Interviewer: The target is the Nudix hydrolase domain of Escherichia coli NudC, an NAD-capped RNA hydrolase: PQIAPCIIVAIRRDDSILLAQHTRHRNGVHTVLAGFVEVGETLEQAVAREVMEESGIKVKNLRYVTSQPWPFPQSLMTAFMAEYDSGDIVIDPKELLEANWYRYDDLPLLPPPGTVARRLIEDT

The starting binder is a nanobody, numbered sequentially rather than by an antibody scheme: EVQLVESGGGLVQPGRSLTLSCAASGFTIDGRLMGWYRQAPGKQRELVAAIRGGITYYADSVKGRFTISRDNAKNSIYLQMNSLRPEDTALYYCAAAFLPESLIYWGQGTQVTVSS

Where do they meet?

Designer: The binder's CDR3 loop reaches between a polar target patch, around H22, R24 and T31, and a hydrophobic one, around F36 and W70. CDR1, CDR2 and the framework gather around target F72 and P73. All structures and binding effects here are computed estimates that experiments would have to confirm.

Interviewer: The first step is L33→V in CDR1, where leucine rests against target F36, F72 and P73. Is binding stronger or weaker?

Designer: Weaker, by prediction, so leucine stays. The variant has no reliable pose, though valine may be too short to reach those aromatic rings.

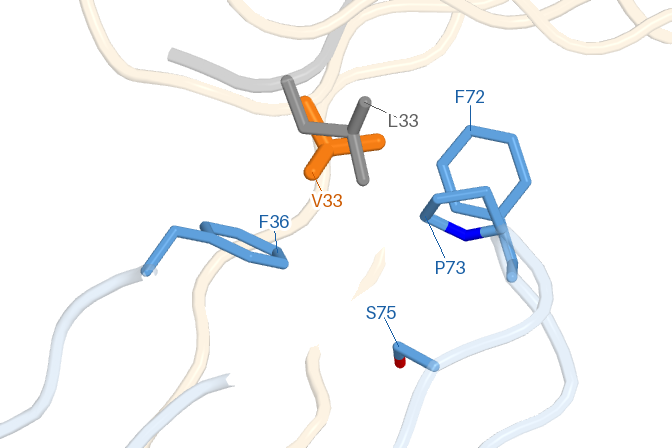
L33→V is shown with target F36, F72 and P73, the old side chain gray, the new one orange and the target blue. Throughout, dashed lines are the polar contacts of just the one model drawn; the text counts only contacts that most of the models share.

Interviewer: In CDR2, I55 touches target V39. Does I55→F give better affinity than the current lead?

Designer: No, predicted affinity is about equal, and isoleucine stays. Phenylalanine meets target P73 while binder Y57 loses it, which looks like an even trade.

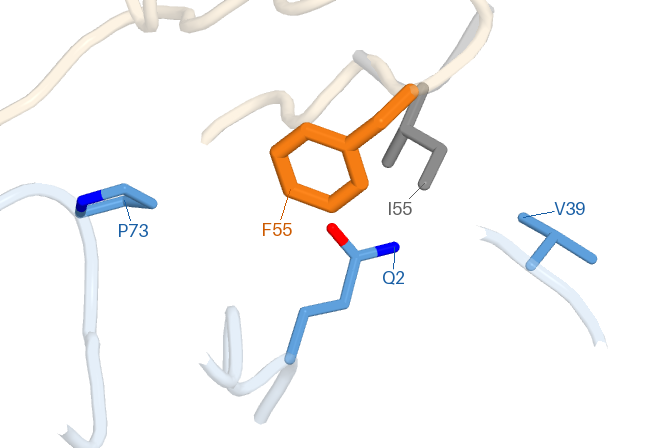
I55→F is shown with target Q2, V39 and P73.

Interviewer: In CDR3, P100 lies against target I8, H22, T31 and A34, while binder L103 grazes target W70. What's the verdict on P100→S/L103→V?

Designer: Favorable: predicted binding is stronger, and this becomes the current lead. Serine hydrogen-bonds to target H22 and R24 and makes a backbone hydrogen bond with T31, while valine settles against target P112. Binder L99 also gains target M77 but loses its backbone bond to R24. This step alone cannot credit either substitution.

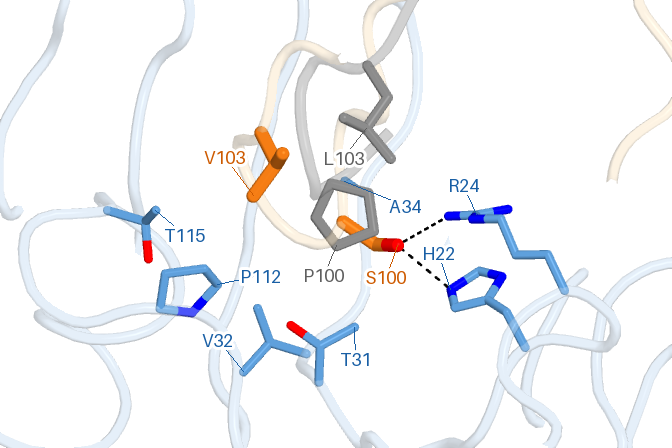
P100→S/L103→V is shown with target H22, R24, T31 and P112.

Interviewer: Does S100→T, replacing that serine bonded to target H22, R24 and T31, raise, lower or preserve binding?

Designer: It is predicted to preserve it, and serine stays. Threonine keeps the hydroxyl and the same bonds, which probably explains the tie. It adds contact with the target's L33 and A34, while neighboring binder residues lose some packing.

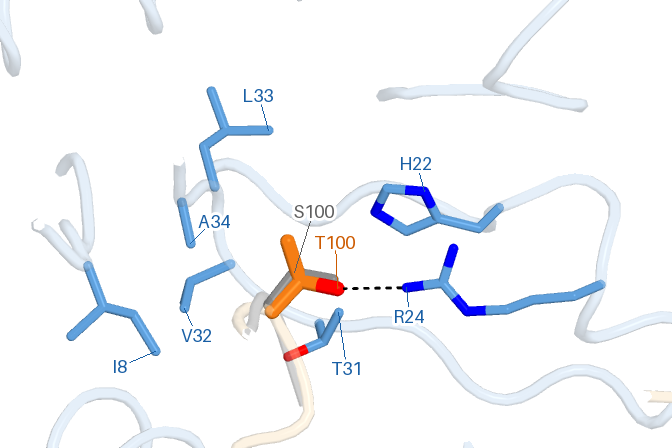
S100→T is shown with target H22, R24, T31, L33 and A34.

Interviewer: Binder V103 sits against target P112. Following V103→A, how does the binder compare with the current lead?

Designer: It is expected to bind comparably, so valine stays. Alanine only brushes target W70, suggesting that the P112 contact is dispensable.

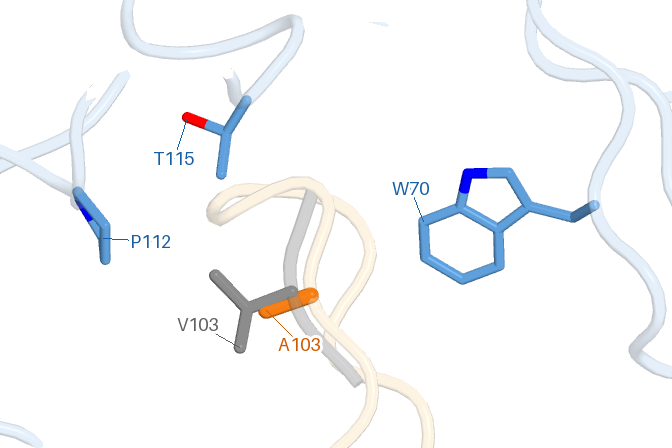
V103→A is shown with target W70, P112 and T115.

Interviewer: S100→P puts proline back where serine bonds to target H22, R24 and T31. Gain, loss or wash?

Designer: A predicted wash, and serine stays. Proline again fits against target I8, H22, T31 and A34, apparently making up for the hydrogen bonds. This variant differs from the start only by L103→V, which points to that substitution as the source of the earlier gain.

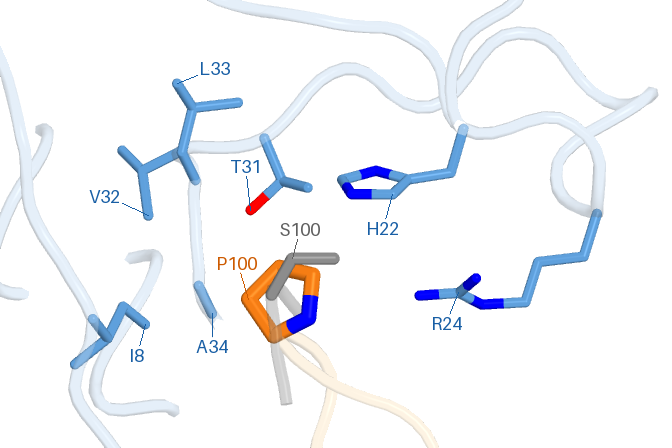
S100→P is shown with target I8, H22, T31 and A34.

Interviewer: Binder S102 touches target W70 and V116 and hydrogen-bonds to the backbone of V116 and A117. Is binding stronger or weaker with S102→L?

Designer: Weaker in the model, so it is dropped. Leucine contacts target W70, M77 and T115, but the backbone bonds go, as do binder S100's bonds to target R24 and T31. Its branched bulk may displace the loop.

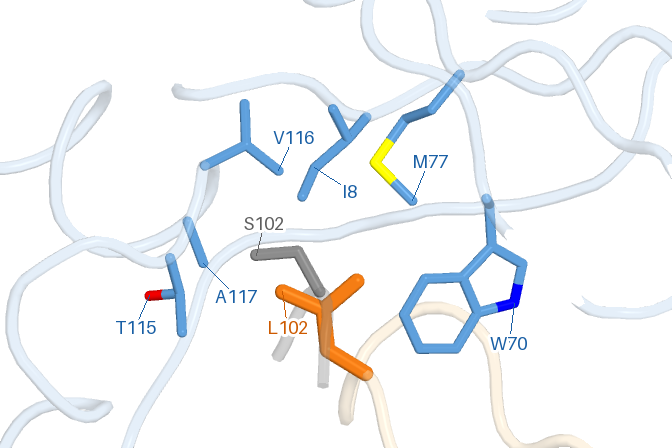
S102→L is shown with target W70, M77, T115, V116 and A117.

Interviewer: In the current lead, binder I55 only skims target Q2. Does I55→V improve affinity?

Designer: No, predicted affinity is poorer, and isoleucine stays. Valine has no lasting target contact, and binder S100 loses its bonds to target H22 and R24. The local contacts don't explain why so small a change matters.

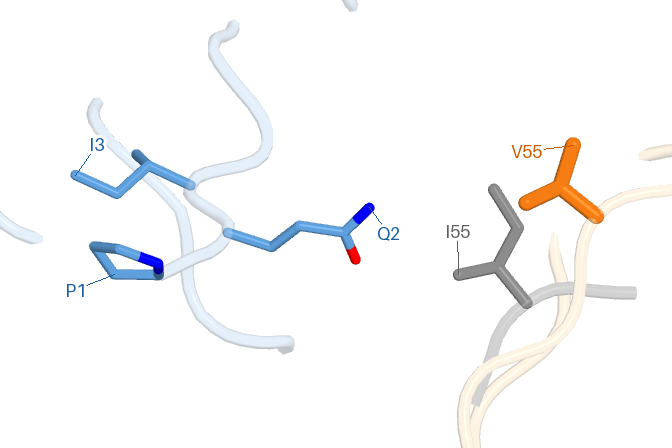
I55→V is shown with target P1, Q2 and I3.

Interviewer: L99 in CDR3 nestles among target C6, G35, F36, W70 and M77. What's the verdict on L99→G?

Designer: Unfavorable: predicted binding is far weaker, so leucine stays. No dependable pose emerges. Removing the side chain probably empties a hydrophobic pocket, and glycine may also loosen the loop.

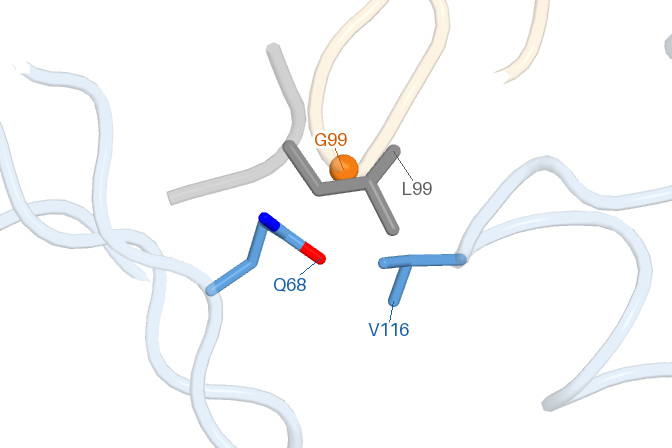
L99→G is shown with target Q68 and V116, the old binder laid onto the new pose.

Interviewer: Back to binder S102, beside target W70, V116 and A117. Does S102→M raise, lower or preserve binding?

Designer: The prediction is that it preserves it, and serine stays. Methionine lies against target Q68, W70 and V116 without serine's hydrogen bonds. Neither size nor the missing hydroxyl alone explains leucine's result, then. A flexible, unbranched chain may simply fit more easily.

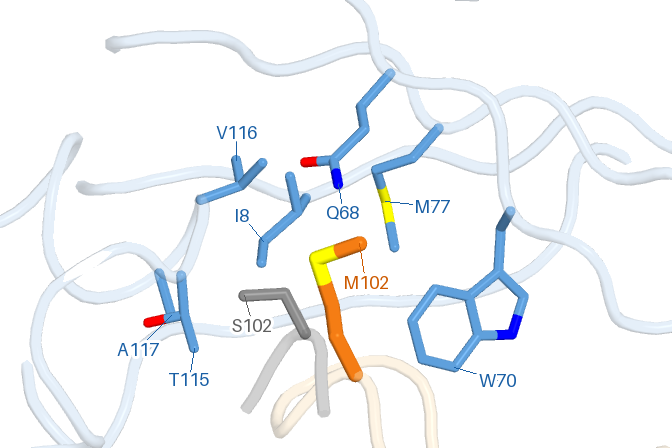
S102→M is shown with target Q68, W70 and V116.

Interviewer: Binder S100 bonds to target H22, R24 and T31, and binder V103 meets target P112. How does S100→D/V103→E compare with the current lead?

Designer: Modelled binding is comparable, and the pair isn't kept. Aspartate retains the H22 and T31 bonds and forms a salt bridge with R24, while glutamate hardly reaches target W70. The bridge may only repay the cost of taking a charge out of water.

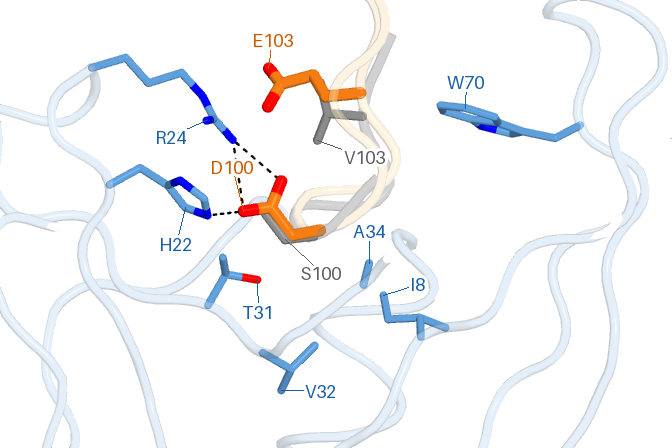
S100→D/V103→E is shown with target H22, R24, T31 and W70.

Interviewer: S100→D/V103→R replaces the same serine at the polar patch and valine at target P112. Gain, loss or wash?

Designer: A computed wash, leaving the lead unchanged. Aspartate bonds as before, and arginine just grazes target W70. Opposite charges at binder position 103 fare alike, suggesting little electrostatic preference there.

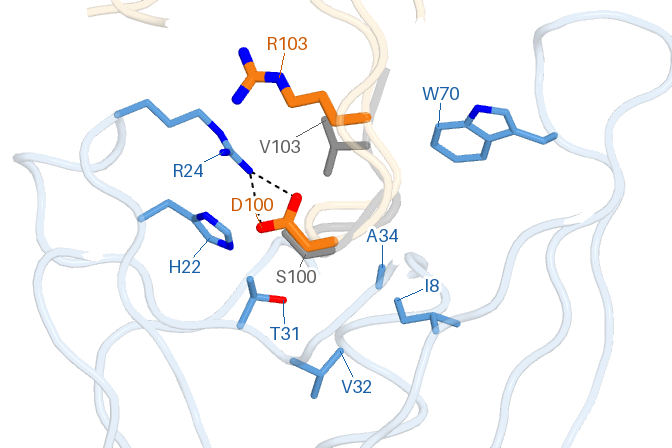
S100→D/V103→R is shown with target H22, R24, T31 and W70.

Interviewer: Y105, at the end of CDR3, makes no persistent target contact. Is binding stronger or weaker with Y105→Q?

Designer: Far stronger, by prediction, and this becomes the current lead. Glutamine has no persistent contact either. Binder L33 gains target P71 and binder S102 gains packing against target A117, while binder A97 and S102 lose target W70. These shifts don't explain so large a gain, though an effect on loop shape is possible.

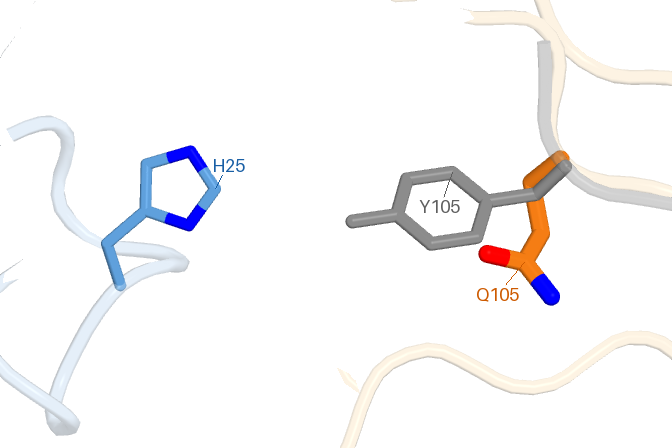
Y105→Q is shown with target H25.

Interviewer: R32 in CDR1 sits near target R24, another positive charge. Does R32→K give better affinity?

Designer: Yes, slightly better predicted affinity, so it is carried forward. Lysine is still positive and still near R24. It may accommodate the repulsion a little better, but the contacts show no difference.

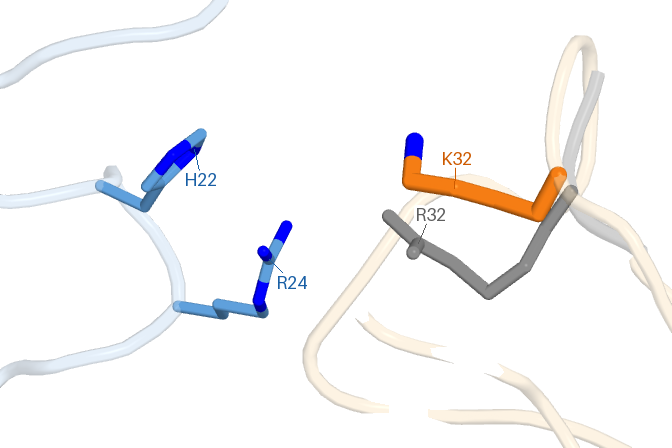
R32→K is shown with target H22 and R24.

Interviewer: Binder L33 now lies against target A4, F36, P71 and F72. What's the verdict on L33→Y?

Designer: Unfavorable: computed binding is far weaker, and leucine stays. Tyrosine touches target F36, F72 and P73, while binder L47 and A50 lose F72. The larger ring seems to shift how that target loop sits. Taken with valine's result, this suggests a space suited to leucine's size and shape.

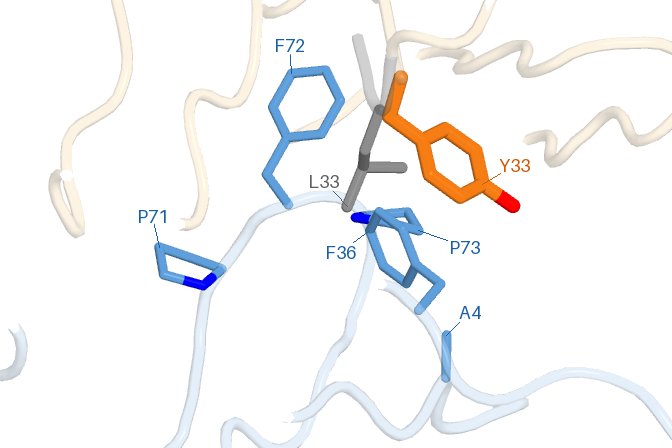
L33→Y is shown with target A4, F36, P71, F72 and P73.

Interviewer: Does L99→F, in the pocket formed by target C6, G35, F36, W70 and M77, raise, lower or preserve binding?

Designer: It lowers predicted binding sharply and is dropped. Phenylalanine keeps those contacts except G35, but binder L33 loses target A4, F36 and P71. The rigid ring probably fits only by disturbing the neighboring interface.

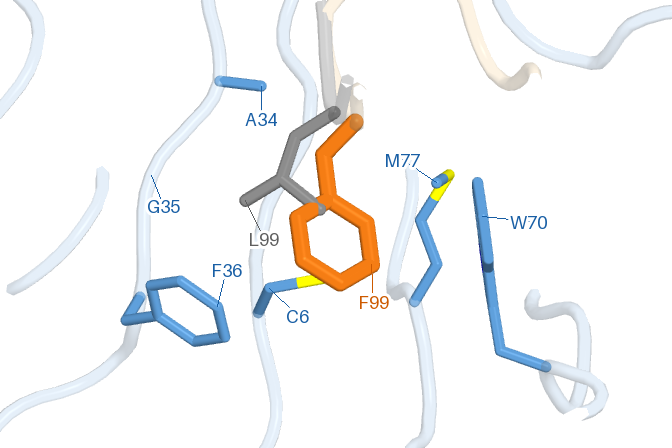
L99→F is shown with target C6, G35, F36, W70 and M77.

Interviewer: Binder V103 still touches target P112. Following V103→Y, how does binding compare with the current lead's?

Designer: It is predicted to be comparable, so valine stays. Tyrosine makes only glancing contact with target W70. Since such varied residues are tolerated here, the earlier gain may owe more to removing leucine than to adding valine.

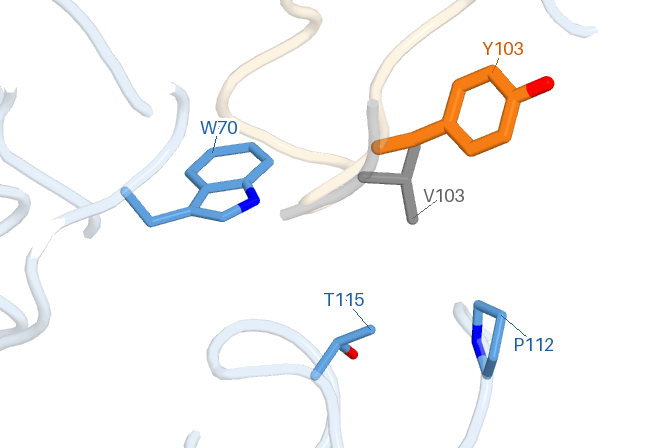
V103→Y is shown with target W70, P112 and T115.

Interviewer: Which design comes out best overall?

Designer: The one carrying R32→K/P100→S/L103→V/Y105→Q, which has a confidently modelled interface and is predicted to bind far better than the start: EVQLVESGGGLVQPGRSLTLSCAASGFTIDGKLMGWYRQAPGKQRELVAAIRGGITYYADSVKGRFTISRDNAKNSIYLQMNSLRPEDTALYYCAAAFLSESVIQWGQGTQVTVSS

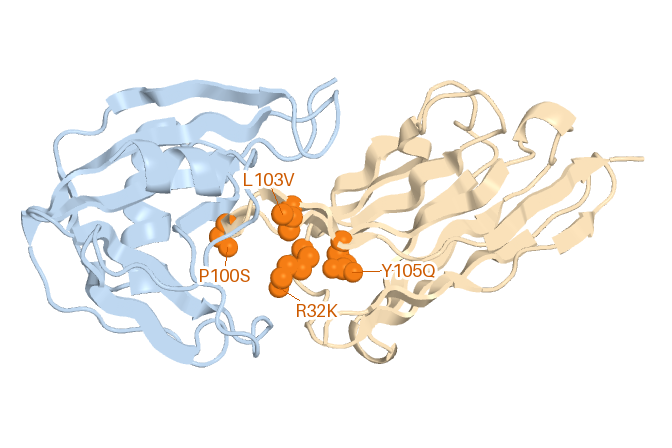
The final complex is shown with the target pale blue, the binder pale orange and the side chains that differ from the start as orange spheres.

Interviewer: So what does this target want from a binder?

Designer: The predictions favor leucine at binder positions 33 and 99, the first against target F36, P71 and F72, the second in the pocket by target F36, W70 and M77. The smaller and aromatic replacements tried there are the clearest things to avoid. Binder Y37, L47 and A50 surround target F72, and binder E101 pairs with target R24, though no step tests them.

Binder position 100 accepts serine, threonine or proline, and aspartate in the pairs tried. At 102 the predictions favor serine or methionine over leucine, and at 55 isoleucine or phenylalanine over valine. Position 103 is permissive, though leucine seems best avoided. They also favor lysine slightly over arginine at 32, and glutamine strongly over tyrosine at 105, so a residue without steady target contact can still matter greatly to predicted binding.